Shaping a nanobody against an acyl carrier protein

The target is an acyl carrier protein from Cyclobacterium xiamenense: MGLQRQPMESKFIAIIGYVLELEEQTLELSDRFDAFPEWDSMAQLTLMSELKEKFAFAIEASELRSVETLGELYRRIQAETPKY

The starting binder is a nanobody of 122 residues: QVQLQESGGGLVQAGGSLRLSCAVSGSIFRILITDWYRQAPGKQRELVASLSSSGSTNYADSVKGRFTITRDNAKNTVYLQMNSLKPEDTAVYYCHAFVIERSGGRSLEDYWGQGTQVTVSS

Computed backbone of the complex, before any changes:
């Protein structure tokens, strides 16, 4: 059975999949960034750019590198993003 | 460049049904999310239905159980089946797609259709 997701979460997961070149079905909010070999400095810069453009969410590279899980980042975005 | 073209709108009696289509064309690498929004005169645009590439759906409370979003990946077309229509469903319906576009490489972009009018009479 597939997971039911809120539209904002689905968009976030889609962005992560795009950046890491992974299918969205392989991703969960509990996943750690450091478990992905694709999570390199280029992926980090690309993610920063996409979050700014798609969610108006700005994060410094050093802060992004300190985030442990996908869910931790998602929760920061939720807390700081004005409603649609 | 990617384009979205809605069709299937029109005038229908309350209690009736309509099926909206949104054909997605252009330099598409992959469609990630497709949505339907609607906007009634004097109101803000609202999300009606959303479908992710994994098949997850989400519906506005006002349409749950009456509307169904589906996609035909072979045709790059998304559908909104609207049953048990009410006058308050009267609006312009817009499709939206979140896609990976082929543009010199790959880029992640949002696209909107022009809209199709749905009018539900009592």
């Amino acid at each position: 059975m597939g997971l039911q997701r809120q539209p904002m979460e689905s968009k976030f997961i889609a962005i992560i999949g795009y950046v890491l070149e992974l299918e969205e079905q392989t991703l969960e909010l509990s996943d750690r960034f450091d478990a992905f070999p694709e999570w390199d400095s280029m992926a980090q810069l690309t993610l920063m750019s996409e979050l700014k453009e798609k969610f108006a969410f700005a994060i410094e590279a050093s802060e992004l590198r300190s985030v442990e899980t996908l869910g931790e980042l998602y929760r920061r975005i939720q807390a700081e993003t004005p409603k649609y | 460049q990617v384009q979205l073209q809605e069709s299937g709108g029109g005038l229908v009696q309350a209690g009736g049904s309509l099926r909206l289509s949104c054909a997605v064309s252009g330099s598409i690498f992959r469609i990630l999310i497709t949505d339907w929004y609607r906007q009634a005169p004097g109101k803000q645009r609202e999300l009606v239905a959303s479908l992710s590439s994994s098949g997850s759906t989400n519906y506005a409370d006002s349409v749950k159980g009456r509307f169904t979003i589906t996609r035909d990946n072979a045709k790059n077309t998304v559908y909104l089946q609207m049953n048990s229509l009410k006058p308050e469903d009267t609006a312009v319906y817009y499709c939206h797609a979140f896609v990976i576009e082929r543009s010199g490489g790959r880029s992640l972009e949002d696209y909107w259709g022009q809209g199709t009018q749905v009018t539900v009479s009592s």

Numbering runs sequentially along each chain rather than following an antibody scheme. All structures and mutation effects here are computed, not measured.

The target site includes the helical residues Pro7, Ser10, Lys11, Ala14, Ile15, Tyr18, Glu24, Gln25, Glu50, Glu53 and Lys54, with nearby loops. The binder's CDR1 rests against the stretch from Ser10 to Ala14, its CDR2 reaches the N-terminal segment and Glu24, and its CDR3 covers Ile15, Tyr18 and Lys54. Each trial modifies the running best, initially the starting design, and is compared with it.

The first trial's variant, L32Y, is predicted to bind far worse. In CDR1, the binder's Leu32 lies against the target's Ala14, whereas with tyrosine no reliable complex emerges. The larger, rigid ring may not fit this spot.

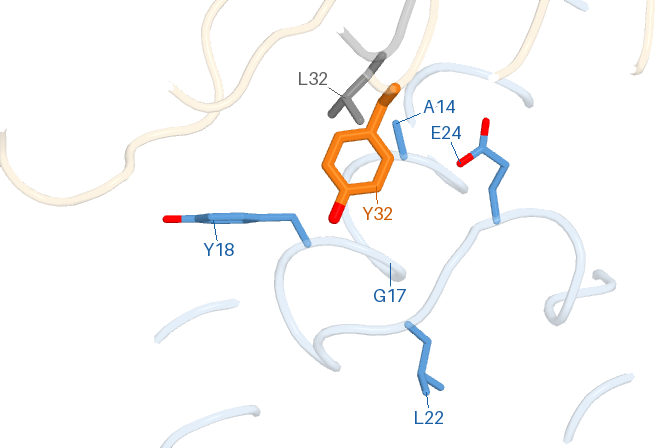
L32Y near target Ala14, Tyr18 and Glu24, with the old side chain gray, the new one orange and target residues blue. Throughout, dashed lines are the polar contacts of just the one model drawn; the text counts only contacts that most of the models share.

G104A leaves predicted binding essentially unchanged. Neither glycine nor alanine at this CDR3 position makes lasting contact with the target, so the added methyl group probably has nothing to engage.

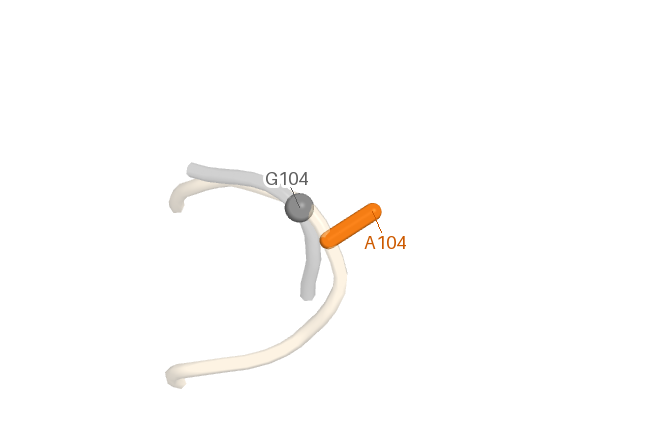
G104A, with no target residue close enough to draw.

When the binder is altered by F98V, its modelled grip loosens greatly. Phe98 in CDR3 nestles among the target's Lys11, Ala14, Ile15 and Lys54, where the lysines' hydrocarbon stems can extend a nonpolar patch. The valine variant cannot be placed with confidence, perhaps because its short, branched side chain suits that space poorly.

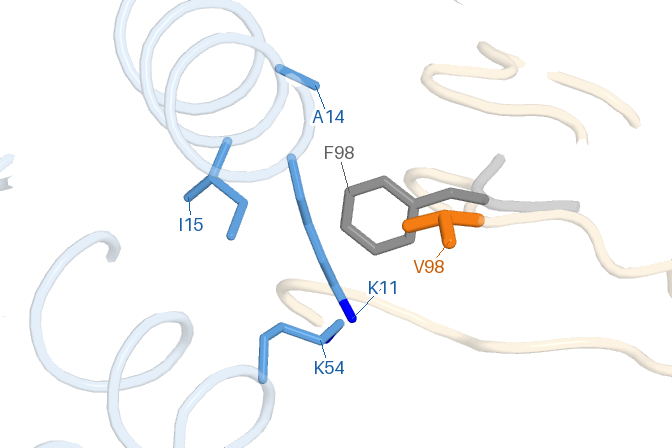
F98V laid onto the earlier pose, with target Lys11, Ala14, Ile15 and Lys54.

Following L32E, predicted binding is sharply reduced. Glutamate retains the contact with the target's Ala14 but brings a negative charge close to its Glu24. The binder also loses Leu108's contact with target Glu50 and Asp110's salt bridge to target Lys11. Repulsion is a plausible cause and, with the tyrosine result, suggests a preference for a moderately sized nonpolar residue here.

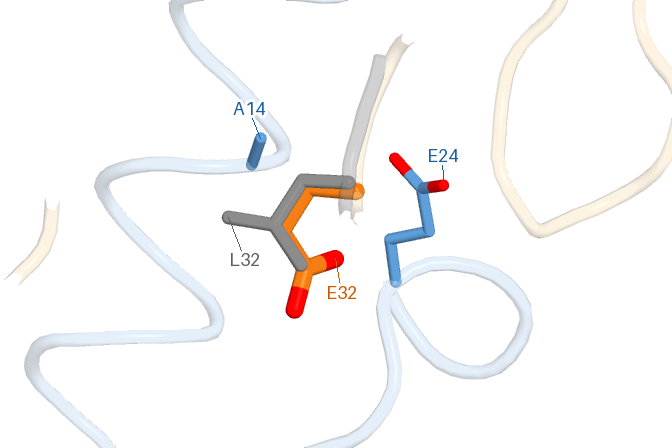
L32E with target Ala14 and Glu24.

The E109Y variant is expected to bind much more weakly. Glu109 in CDR3 sits near the target's Glu53, and tyrosine removes that pairing of like charges, yet no dependable binding arrangement results. The contacts do not explain this, and an apparently unfavorable charge is evidently not always safe to replace.

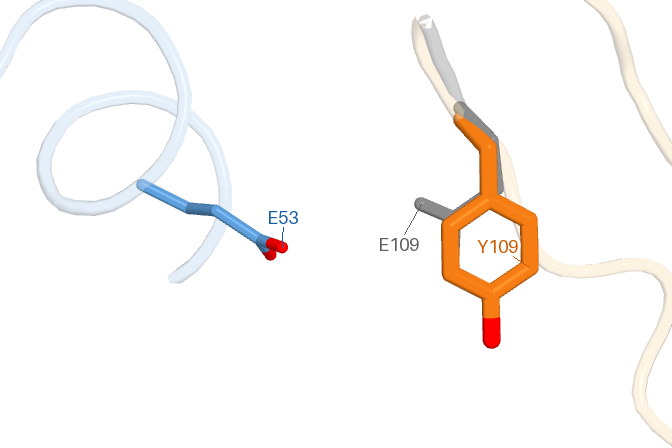
E109Y with target Glu53.

N58T makes little difference to predicted binding. Like asparagine, threonine at this CDR2 position touches the target's Pro7, and it adds a hydrogen bond to the backbone of target Arg5. Meanwhile the binder's Ser56 loses its bond to the backbone of target Leu3, so gain and loss may cancel.

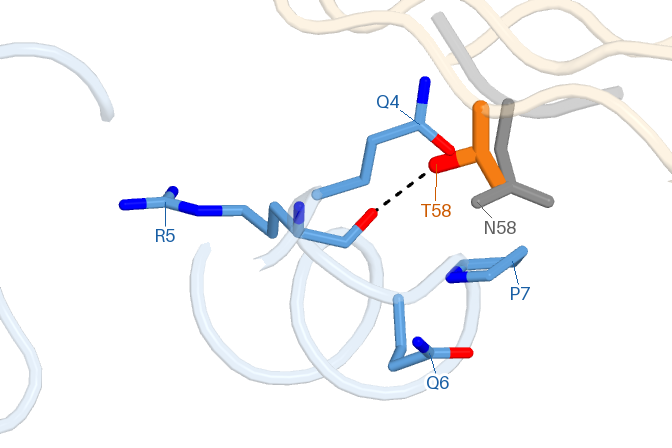
N58T with target Gln4, Arg5, Gln6 and Pro7.

Altering the binder by F98I greatly loosens its computed grip. The ring that met the target's Lys11, Ala14, Ile15 and Lys54 is gone, and no trustworthy complex is obtained. Isoleucine and valine are both hydrophobic but branch at the beta carbon, a shape that may be awkward here.

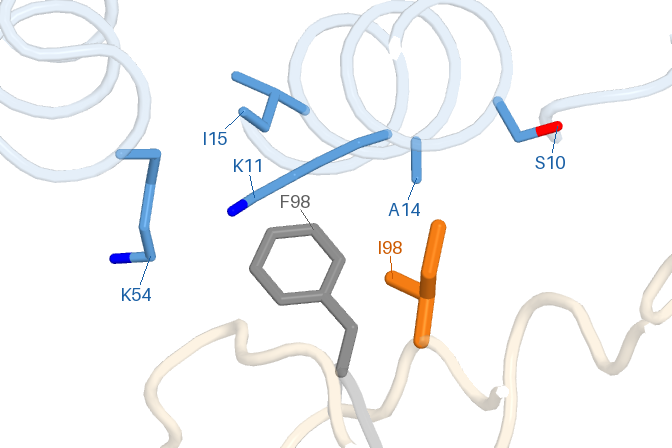
F98I with target Ser10, Lys11, Ala14, Ile15 and Lys54.

After L108I, predicted binding is about the same. Leu108 in CDR3 touches the target's Ile15, Tyr18, Glu50 and Lys54, while isoleucine keeps only the first two of these side-chain contacts. The binder's backbone hydrogen bond to target Lys54 survives, although its Ser56 again releases target Leu3. The retained nonpolar contacts and backbone bond appear sufficient.

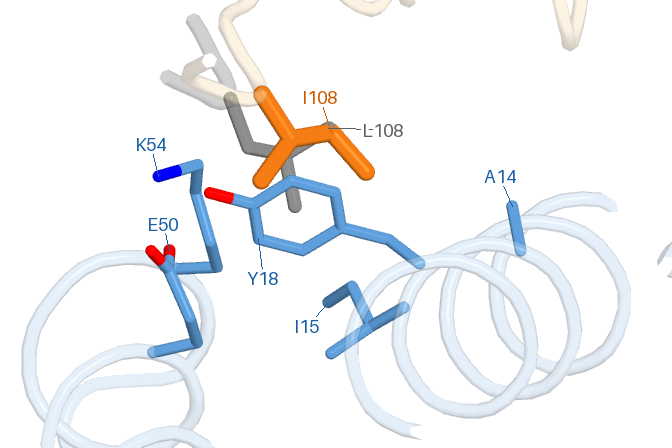
L108I with target Ala14, Ile15, Tyr18, Glu50 and Lys54.

The I33S variant is predicted to bind far less well. Ile33 in CDR1 leans on the target's Ser10 and Lys11, but with serine the binder's placement becomes uncertain. A small polar side chain presumably cannot cover the same helix surface. None of the mutations so far is carried forward.

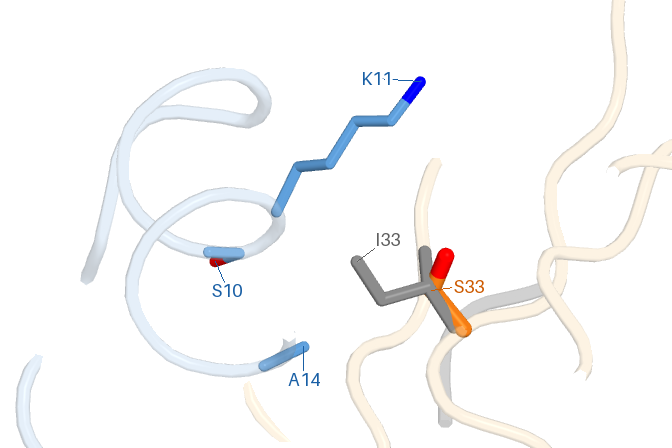
I33S laid onto the earlier pose, with target Ser10, Lys11 and Ala14.

S53R strengthens predicted binding. Ser53 in CDR2 forms a hydrogen bond to the target's Glu24, whereas arginine makes a salt bridge with the neighboring Glu23. A long, positive side chain seems well matched to this acidic stretch. The variant becomes the running best.

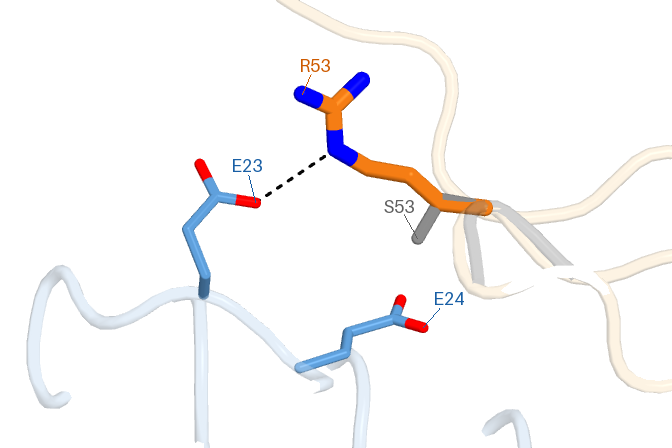
S53R with target Glu23 and Glu24.

With N58Y added, the binder's modelled grip tightens. Both asparagine and tyrosine meet the target's Pro7, so the contact partner is unchanged. Aromatic rings stack well against proline, however, and a broader contact could explain why tyrosine helps where threonine does not. The running best now carries S53R+N58Y.

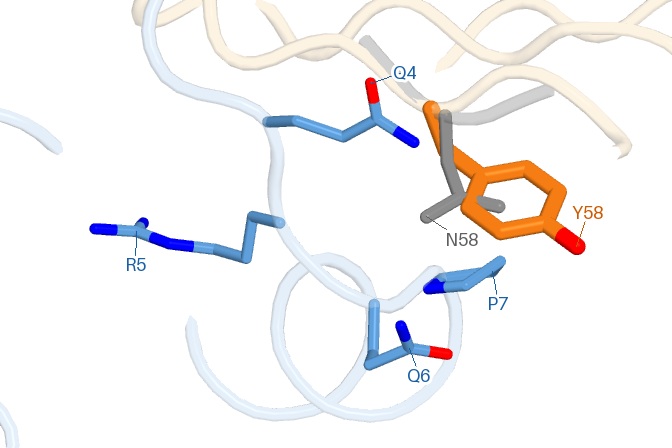
N58Y with target Gln4, Arg5, Gln6 and Pro7.

Following F98V+S107R, predicted binding falls steeply. Valine only grazes the target's Lys11, giving up the phenylalanine's contacts with Ala14, Ile15 and Lys54. At CDR3 position 107, arginine merely brushes target Tyr18, as serine does. F98V is the likelier cause, given its earlier effect alone, though S107R is not tested separately.

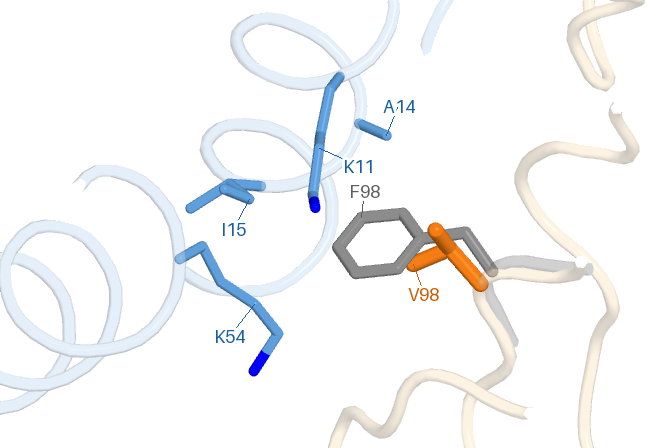
F98V with target Lys11, Ala14, Ile15 and Lys54.

The Y58A+S107W variant is expected to bind worse. Alanine still touches the target's Pro7 but offers much less surface than tyrosine, and the binder's Ser56 loses contact with target Arg5. Tryptophan, despite its size, scarcely reaches target Tyr18. The result fits a useful ring at position 58, but the two effects cannot be separated.

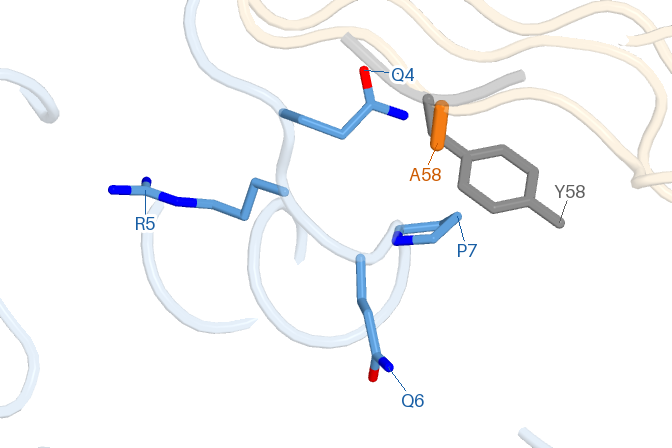
Y58A with target Gln4, Arg5, Gln6 and Pro7.

R102Y leaves predicted binding roughly where it is. Neither residue at this CDR3 position engages the target consistently. A salt bridge between the binder's Arg30 and the target's Glu23 disappears without evident cost, and the running best stands.

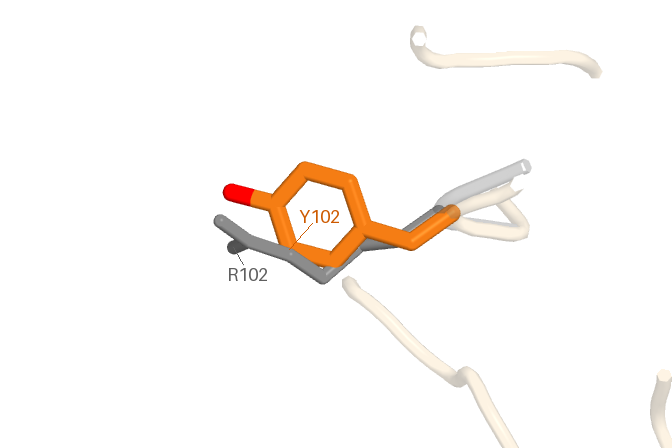
R102Y, with no target residue close enough to draw.

The binder is next altered by S52T+F98L, and its computed grip tightens. In CDR2, Ser52 only skims the target's Ser10 and Glu24, whereas threonine forms a hydrogen bond to Glu24. Leucine makes just slight contact with target Ala14 and Lys54, less than phenylalanine does. Elsewhere, the binder's Asp110 comes to rest against target Lys54, its Ser56 leaves target Arg5, and its Thr57 loses backbone bonds to target Leu3 and Arg5.

Neither mutation can be credited alone. Still, an aromatic ring at position 98 is dispensable in this combination. Leucine branches farther from the backbone than valine or isoleucine, so shape may matter more than the extent of contact. Both mutations join the running best.

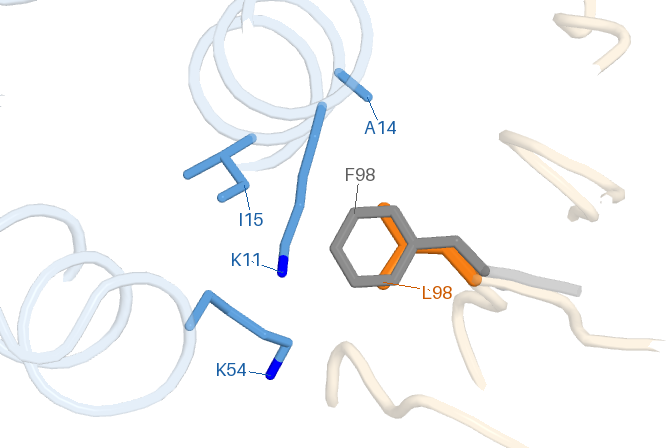
F98L with target Lys11, Ala14, Ile15 and Lys54.

After S107L, predicted binding is little changed. Leucine stays at the fringe of the target's Tyr18, like every residue tried here, while the binder's Leu108 loses contact with target Ile15. Extra bulk at position 107 seems to find no useful surface, and the mutation is not kept.

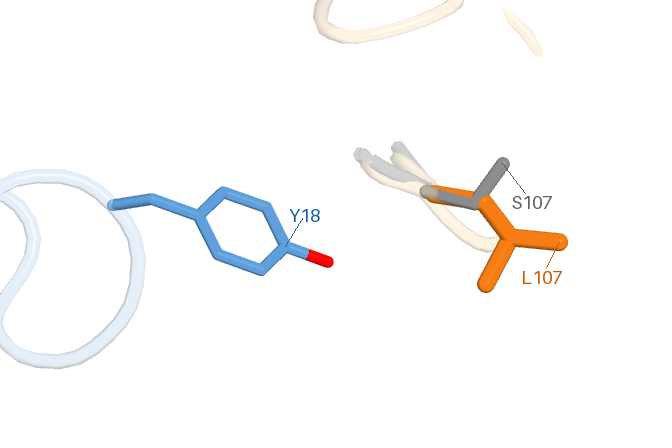
S107L with target Tyr18.

The S54K+Y58H variant is predicted to bind far worse. Ser54 in CDR2 bonds to the target's Glu24 through both backbone and side chain and lies against Gln25, but lysine keeps only a glancing contact with Gln25. Histidine retains target Pro7 and exchanges tyrosine's contact with Gln4 for contact and a backbone bond with Leu3. The binder also loses hydrogen bonds from Thr52 to target Glu24 and from Tyr59's backbone to target Gln4. Both ends of the CDR2 interface are disturbed, so either mutation could contribute.

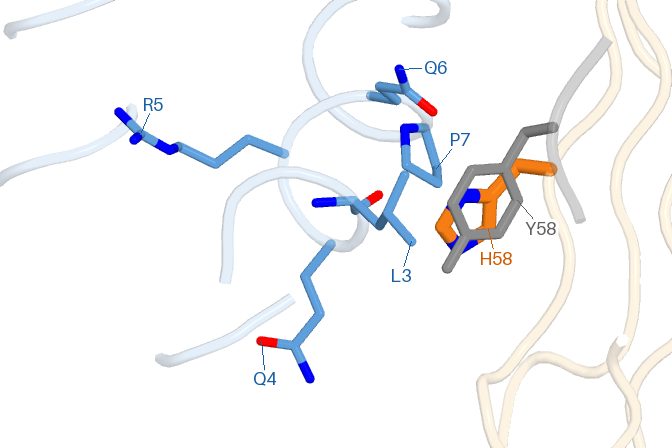
Y58H with target Leu3, Gln4, Arg5, Gln6 and Pro7.

S54R weakens predicted binding. Arginine replaces serine's close hold on the target's Glu24 and Gln25 with hydrogen bonds to the Glu24 backbone and Thr26. The binder's Arg53 switches its salt bridge from target Glu23 to Glu24, and its Arg30 gains contact with Glu23 and a bridge to Glu24, but its Thr52 loses the bond to Glu24. As with lysine, a long side chain appears to disrupt a compact hydrogen-bond network, which new charge pairs do not make up for.

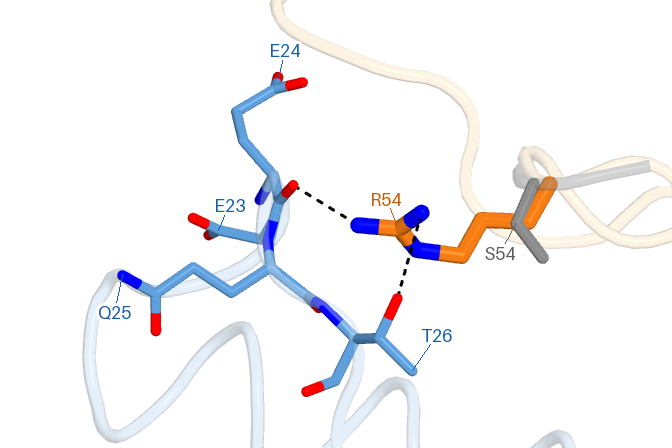
S54R with target Glu23, Glu24, Gln25 and Thr26.

The overall best design carries S52T+S53R+N58Y+F98L. It is predicted to bind far better than the start, with a confidently modelled interface.

Its sequence is: QVQLQESGGGLVQAGGSLRLSCAVSGSIFRILITDWYRQAPGKQRELVASLTRSGSTYYADSVKGRFTITRDNAKNTVYLQMNSLKPEDTAVYYCHALVIERSGGRSLEDYWGQGTQVTVSS

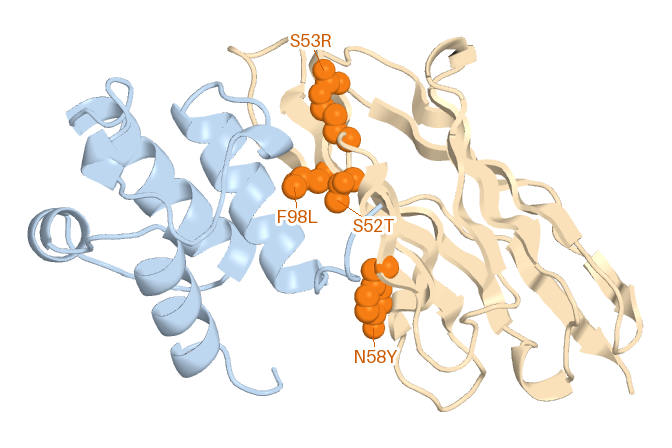
The final complex, with the target pale blue, the binder pale orange and side chains that differ from the start as orange spheres.

The predictions favor a binder that combines nonpolar cover for the target's helix with precise polar contacts at its acidic stretch. Binder Leu32 and Ile33 cover target Ser10, Lys11 and Ala14, while binder Ile100 and Leu108 meet target Tyr18, with leucine or isoleucine serving at 108. Tyrosine at binder position 58 suits target Pro7. Target Glu23 pairs with binder Arg53 and Arg30, and target Glu24 with the small hydroxyl-bearing Thr52 and Ser54. Position 98 accommodates phenylalanine or, alongside Thr52, leucine.

They disfavor tyrosine or glutamate at binder position 32, serine at 33, long basic residues at 54, beta-branched residues at 98 and tyrosine at 109. The substitutions tried at 102, 104 and 107 offer no predicted gain.